Engineer: This site mixes acidic loops with exposed backbone and hydrophobic side chains on strands, so a binder has to deal with charge, hydrogen bonding and shape together. The target is a predicted DNA-binding protein with a PD1-like DNA-binding motif, and the design is a 93-residue minibinder.

Target sequence: MFASQVVVGRTFVAVLEPGDDVLDSLAGVCARFGVDNAYIPVFLGAFAEITVIGAEHPPPDEDEPLQTSVVVRNCEGLGSGTVARGPEGPLVHLHVTVGAKGDSARATAGHVLAGTVQYPTEVIITEIVSPVLSRRPNDRARGLATLTFDAS

Starting design: SLYEEFKQIFDRLQYKKQTTSSKSRKAALRVVEAYAEGKKPSKEDKENASELALAAAKKQVKYLEKKKPDNKEAKEFVKALKEFIKELEKRFQ

Here is the predicted structure of the unmutated complex.
């Protein structure tokens, strides 16, 4: 375990509109306000389509992840995320739990790879001034790029 | 489909690396979708395609040559992917 106190900065509210790309719009809000690092405490939306990834079944080998992406259409839900500094700008890391319309009492949860807004989606983003957040390959996570920061 | 197979390989890499933008992801997927439909992708999409497309295309070529060596559709798709790999190598070497 490693941790640091954060210094938070400004807090922004945004509305993503129908047809907006989820990840591009979240990164775009950060870029518009000169924010390199942030967290997303509020993400409430409805999506024409959202692509998520997560394990559907235990892998047959601990070192062989069986992760399959799925597309959920015409859905609503909530999420939260972090924003880290990346080589091409802010890297948005968003997880959601969404329920497809007409699929009662079921939800799909996972890491968002892509999404398109269907109805106005409400977002709060809070700037993290320090420490600097980045993502690096992590051997303890089977080579996944994980959140990295100076713990002191 | 050949496109869906590419997308699954790409998505696993995106999850692992977490470095691709939505724009560059979309460009890569459109290029490969065009190839799977026997069409020419746009020059803009090829120029904007995510670096992850290089590793994904290499993995799919290897898989298809092993599992579907005599399938006409797969052979045409592999030919297109190999041209794309050469272009991606020029951008990212």
């Amino acid at each position: 375990m490693f941790a640091s106190q954060v210094v938070v900065g400004r807090t922004f509210v945004a509305v993503l509109e129908p047809g907006d790309d989820v990840l591009d719009s979240l990164a775009g809000v950060c870029a518009r306000f000169g924010v390199d690092n942030a967290y997303i405490p509020v993400f409430l939306g409805a999506f024409a389509e959202i692509t998520v990834i997560g394990a559907e079944h235990p892998p047959p080998d601990e070192d062989e992840p069986l992760q399959t992406s799925v597309v959920v259409r015409n859905c609503e839900g909530l999420g939260s995320g972090t924003v880290a500094r990346g080589p091409e700008g802010p890297l948005v890391h968003l997880h959601v739990t969404v329920g497809a319309k007409g699929d009662s009492a079921r939800a799909t949860a996972g890491h968002v790879l892509a999404g398109t807004v269907q109805y106005p989606t409400e977002v709060i983003i809070t700037e993290i001034v320090s420490p600097v957040l980045s993502r690096r390959p992590n051997d303890r996570a089977r080579g996944l790029a994980t959140l990295t920061f100076d713990a002191s | 489909s050949l496109y869906e197979e590419f997308k699954q390989i790409f998505d696993r890499l995106q999850y692992k690396k977490q470095t691709t933008s939505s724009k560059s992801r979309k460009a890569a997927l459109r290029v490969v979708e065009a190839y799977a439909e026997g069409k020419k992708p746009s020059k803009e999409d090829k120029e904007n395609a995510s670096e992850l497309a290089l590793a994904a295309a290499k993995k799919q070529v290897k898989y298809l040559e092993k599992k579907k060596p005599d399938n006409k559709e797969a052979k045409e798709f592999v030919k297109a992917l190999k041209e794309f790999i050469k272009e991606l190598e020029k951008r990212f070497q």

Analyst: None of these binders has been made or tested, and all structures and binding effects are computed.

Engineer: What does the first trial, Q18N/S21A/R25V, do?

Analyst: Computed binding goes down. The binder's Asn18 still touches target Arg135, but lacks glutamine's contact with His111 and hydrogen bond to the Ala145 backbone. Val25 loses arginine's contact with target Ala114, so shorter reach may hurt at either position.

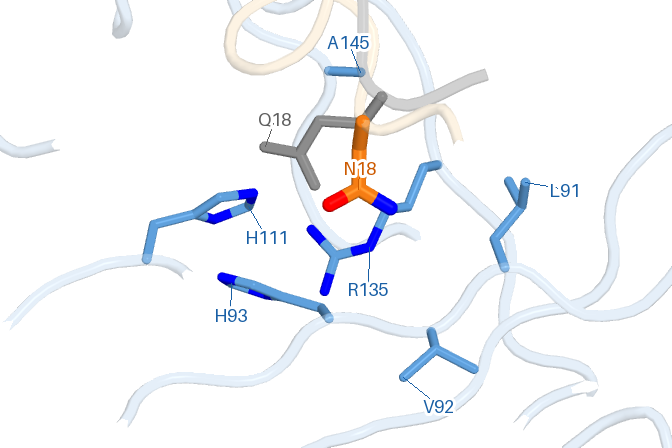
Q18N near target His111, Arg135 and Ala145, with the old side chain gray, the new one orange and target residues blue. In every panel, a dashed line is a polar contact in that particular model; the text follows the consensus of the predictions, so the two can differ.

Engineer: And D11K/R25F/K26E?

Analyst: The calculation strongly disfavors it and finds no reliable bound arrangement. The binder's original Asp11 hydrogen-bonds to target Ser69, and Lys26 pairs with target Asp21. Glu26 might repel that aspartate, but its effect isn't isolated.

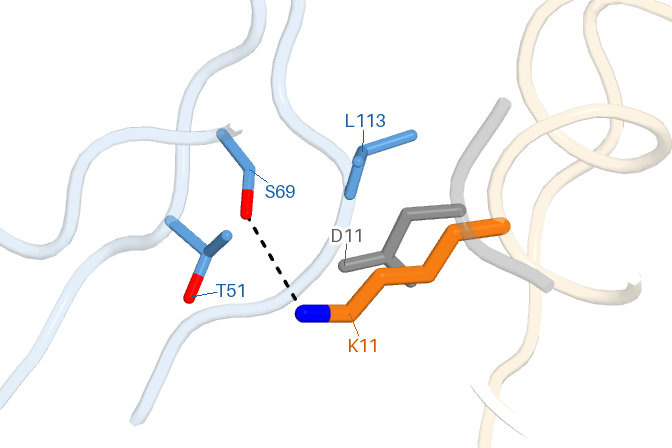
D11K near target Thr51, Ser69 and Leu113.

Engineer: How does Q8N/S22N/E33K compare with the start?

Analyst: It is predicted to impair binding. The binder's Asn8 gives up glutamine's hydrogen bonds to target Ser69 for contacts with Gln67 and Thr68. Asn22 keeps a bond to target Asp21 but loses Asp24, while position 33 stays clear of the target.

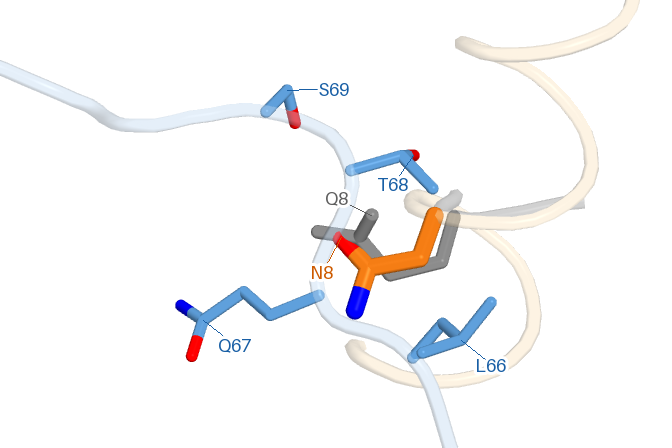
Q8N beside target Leu66, Gln67, Thr68 and Ser69.

Engineer: What about K59R/K62R/K66R, on the binder's fourth helix?

Analyst: Computed binding goes up, making this the working design. None of the lysines holds a steady contact, whereas the arginines form salt bridges with target Glu62, Asp63 and Asp61, respectively. Charge is unchanged, so arginine's reach and broad hydrogen-bonding tip probably suit this acidic loop.

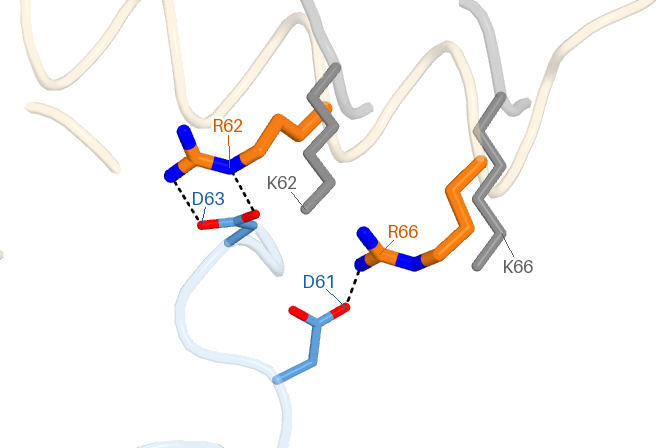
K66R and K62R with target Asp61 and Asp63.

Engineer: With those arginines in place, what does E5L/Y15M/Q18S do?

Analyst: It is disfavored by the calculation. On the binder's first helix, Tyr15 lies against target Ile53, Ala55, His111 and Leu144, and methionine retains only Ile53. A broad ring may cover that patch better, though Ser18 also draws back from target Arg135 and Ala145.

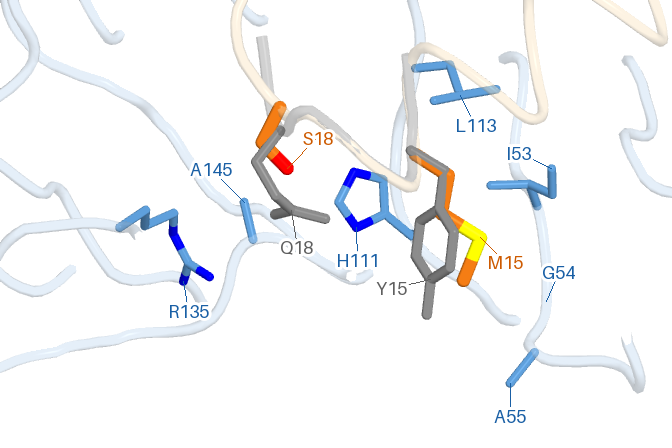
Y15M and Q18S near target Ile53, His111, Arg135 and Ala145.

Engineer: And Q8D/I9L/T20I?

Analyst: Computed binding falls sharply, and the binder's placement becomes uncertain. In the working design, its Gln8 hydrogen-bonds to target Thr68 and Ser69. Aspartate cannot donate such bonds and adds negative charge near an acidic loop, which may contribute.

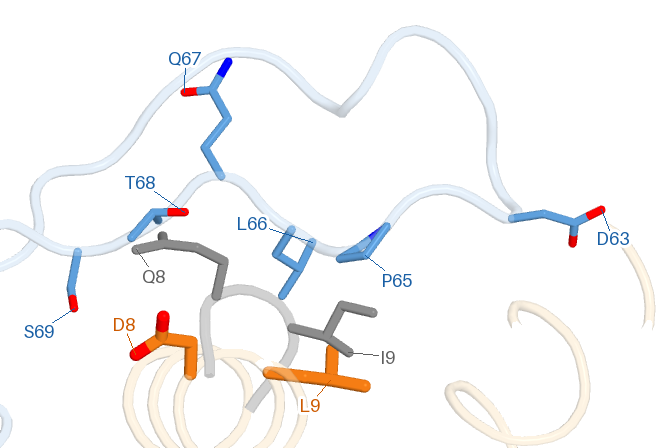
Q8D and I9L near target Asp63 and Pro65 through Ser69.

Engineer: How does K7V/K16M/T20K fare?

Analyst: It is predicted to impair binding greatly. The binder's Met16 keeps its backbone bond to target Ala145, and positions 7 and 20 lose only glancing contacts, which hardly explains the drop. Elsewhere, binder Arg12 releases the target's Leu66 backbone, and Lys26 releases Asp21.

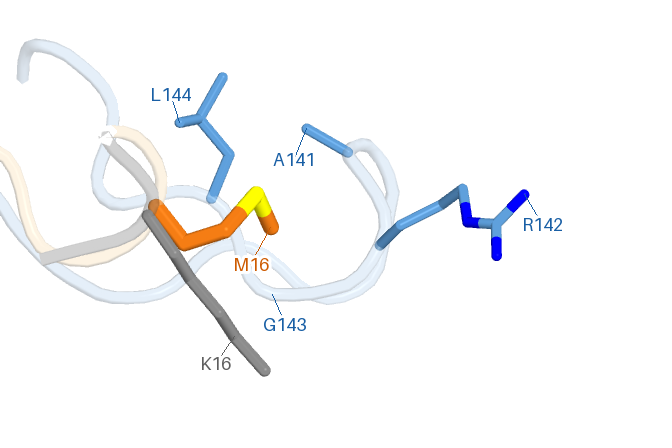
K16M beside target Arg142, Gly143 and Leu144.

Engineer: What happens with Q18A/S22M/R62S?

Analyst: Computed binding holds about level, and the working design stays. The binder's Ser62 loses the salt bridge to target Asp63, and Ala18 only grazes the surface. Met22 trades hydrogen bonds for packing against target Asp21, Leu23, Asp24 and Ala114, which may offset those losses.

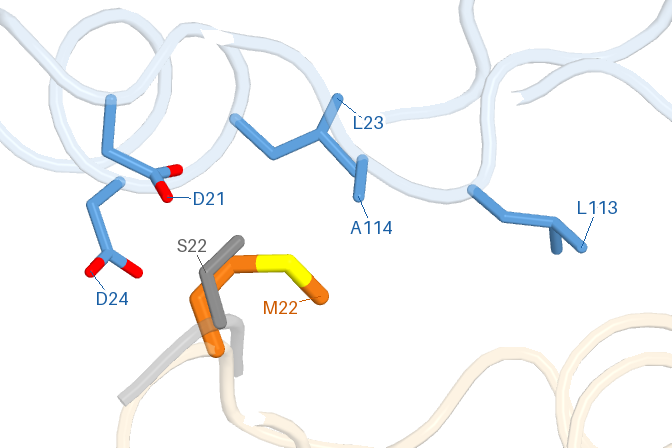
S22M among target Asp21, Leu23, Asp24 and Ala114.

Engineer: And Y15F/K16S/T20W?

Analyst: The calculation heavily disfavors it, with no trustworthy complex to inspect. The binder keeps its ring at 15 but loses the hydroxyl, shortens the side chain beside target Gly143, and gains bulk at 20, near target Leu91. Any of these could matter.

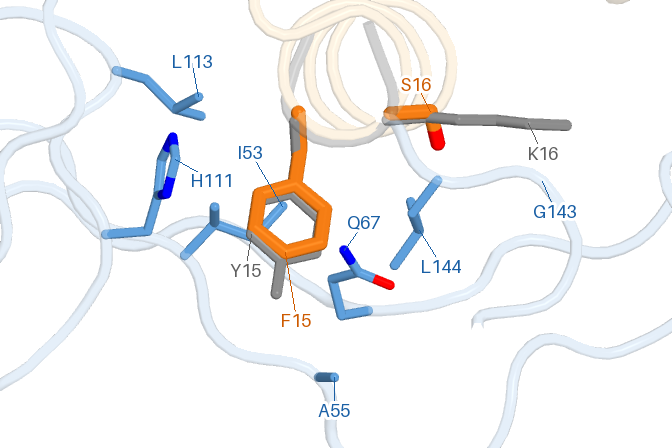
Y15F and K16S near target Ile53, His111, Gly143 and Leu144.

Engineer: What does D11W/Q14I/K17V do to the first helix?

Analyst: Computed binding drops steeply, and the bound position is in doubt. The binder's Asp11 and Gln14 ordinarily touch target Leu113 while hydrogen-bonding to Ser69 and the Leu113 backbone, respectively. The hydrophobic replacements may fit this partly polar surface poorly.

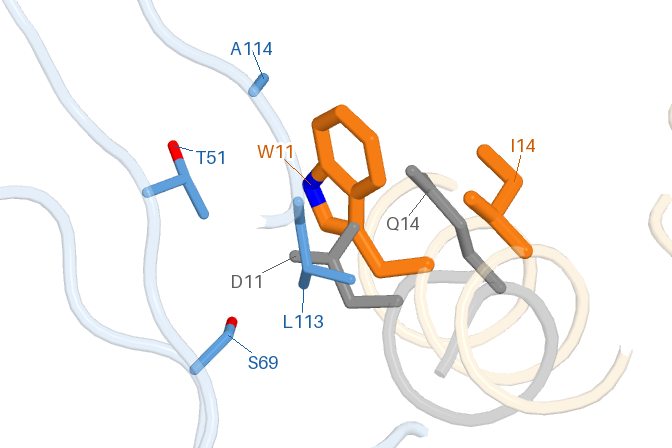
D11W and Q14I near target Thr51, Ser69, Leu113 and Ala114.

Engineer: How about R12L/R62K/K67R?

Analyst: That is predicted to impair binding. The binder's Leu12 touches target Pro59 and Gln67, but cannot replace arginine's hydrogen bonds to the Glu64 and Leu66 backbone, a plausible cost. Binder Lys62 also shifts its salt bridge from target Asp63 to Glu62.

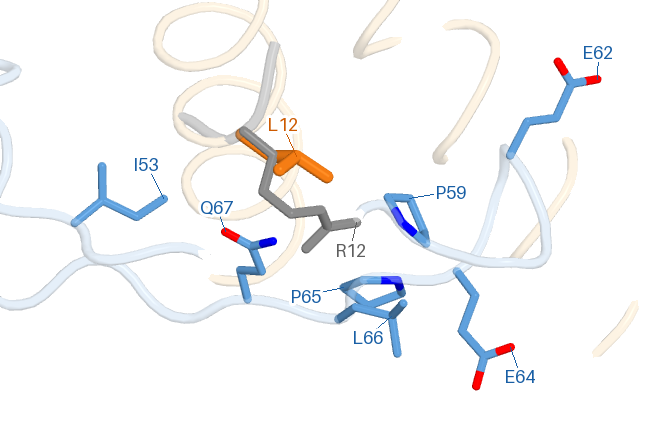
R12L near target Pro59, Glu64, Leu66 and Gln67.

Engineer: And Q8N/I9L/Q60L?

Analyst: It is predicted to improve binding and becomes the working design, arginines included. The binder's Asn8 leaves target Thr68 and Ser69 to hydrogen-bond with the Pro65 backbone. Leu9 touches Asp63 as well as Pro65, and Leu60 brushes that proline. A closer fit around the loop may be responsible. Q8N and I9L each appear earlier in disfavored sets, so the surrounding mutations seem to matter.

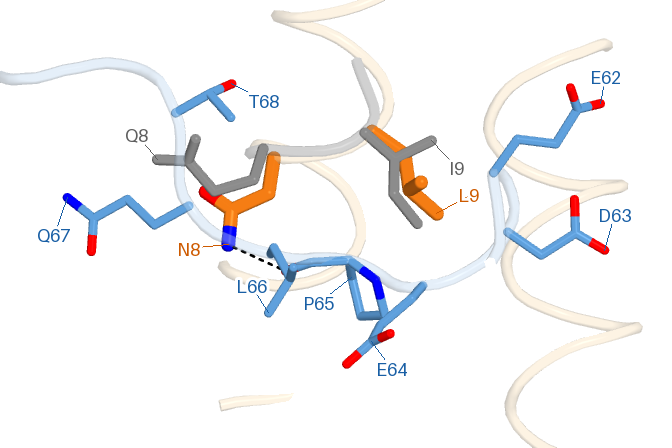
Q8N and I9L along target Glu62 through Thr68.

Engineer: From there, what does E5Q/Q14R/R66Y do?

Analyst: Computed binding goes down by a wide margin. The binder's Tyr66 loses the salt bridge to target Asp61. Arg14 keeps the backbone bond to target Leu113 but not the packing, and Gln5 loosens from Pro65. Losses spread across the interface may add up.

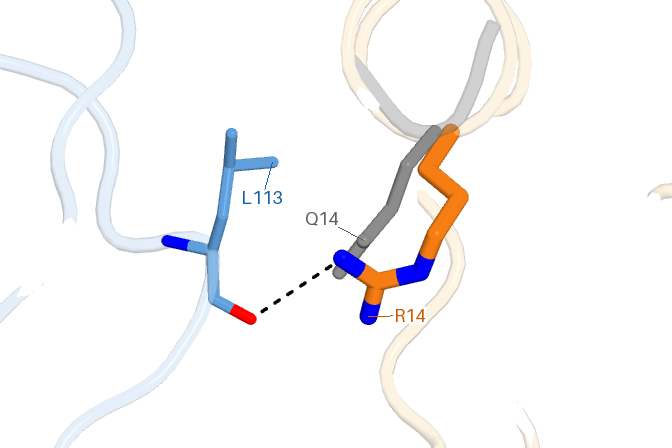
Q14R beside target Leu113.

Engineer: What about N8Q/L9I/R62K?

Analyst: The calculation disfavors it. The binder's Gln8 bonds to target Leu66 and Gln67 instead of Pro65, Ile9 loses Asp63, and Arg12 loses its Leu66 bond. Since binder Lys62 preserves the salt bridge to Asp63, the fit at 8 and 9 seems the likelier cause.

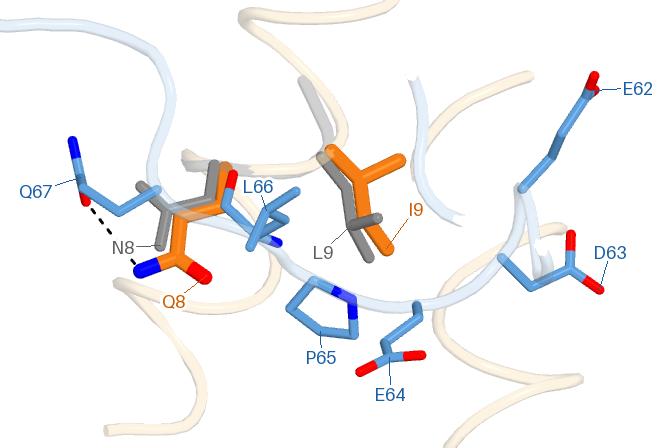
N8Q and L9I along target Glu62 through Gln67.

Engineer: And Q14M/K17E/R59K?

Analyst: Computed binding declines. The binder's Lys59 bridges target Glu62 and Asp63, so that charge pairing survives, and Glu17 only skims target Ala145, as lysine does. Met14 rests on target Leu113 but cannot bond to its backbone, which may be the cost.

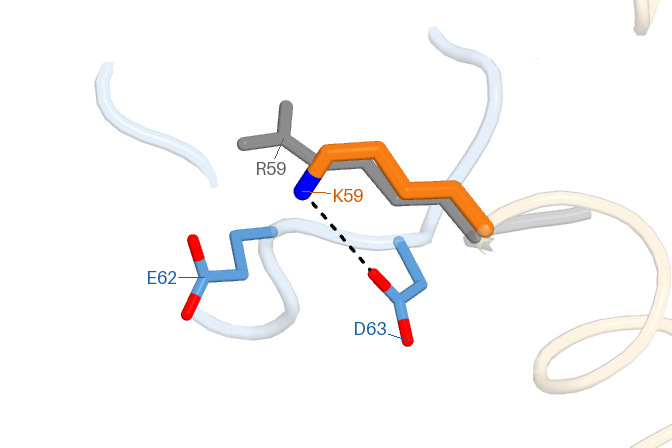
R59K with target Glu62 and Asp63.

Engineer: How does Y15D/S22R/R62N come out?

Analyst: It is predicted to impair binding severely, leaving no dependable bound structure. Binder Asp15 would replace a ring with a charge beside target Ile53 and Leu144, a likely mismatch. The mutations also remove the serine that bonds to target Asp21 and the arginine paired with Asp63.

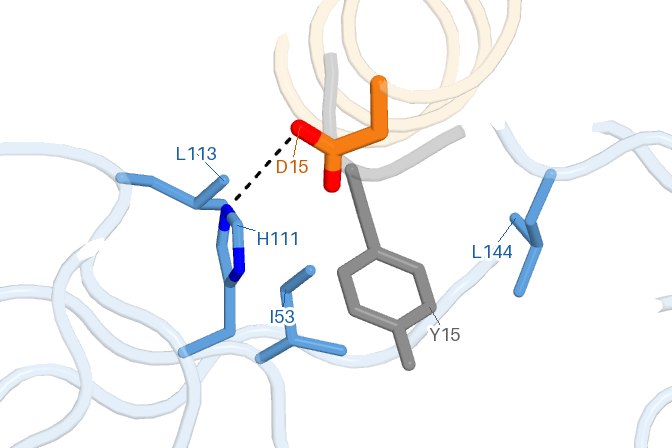
Y15D near target Ile53, His111, Leu113 and Leu144.

Engineer: Which design is best overall?

Analyst: The one carrying Q8N/I9L/K59R/Q60L/K62R/K66R. Its computed binding is far above the start's, and its interface is predicted with confidence.

Final design: SLYEEFKNLFDRLQYKKQTTSSKSRKAALRVVEAYAEGKKPSKEDKENASELALAAAKRLVRYLERKKPDNKEAKEFVKALKEFIKELEKRFQ

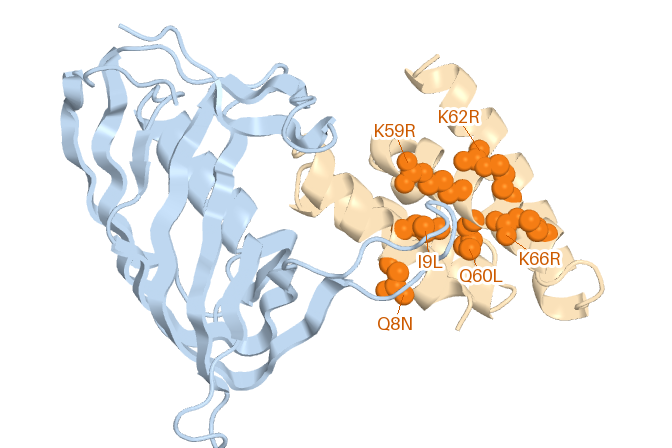
The final complex, with the target pale blue, the binder pale orange and side chains that differ from the start as orange spheres.

Engineer: So what does this target want from a binder?

Analyst: The predictions favor arginines at binder positions 59, 62 and 66, facing the target's Asp61, Glu62 and Asp63, although 62 tolerates serine in one combination. They favor Asn8 and Leu9, together with Leu60, around target Pro65, and Arg12 donating hydrogen bonds to that loop's backbone.

Along the target's strands, they favor keeping binder Tyr15 over Ile53, His111 and Leu144, with polar Asp11 and Gln14 bonding to Ser69 and the Leu113 backbone. Binder Lys16 meets target Ala145 backbone to backbone, while Ser22 and Lys26 engage target Asp21.

They argue against acidic residues at binder positions 8, 15 and 26, and against hydrophobic replacements at 11, 12 and 14. Because the mutations come in groups, each preference for a single position remains an inference.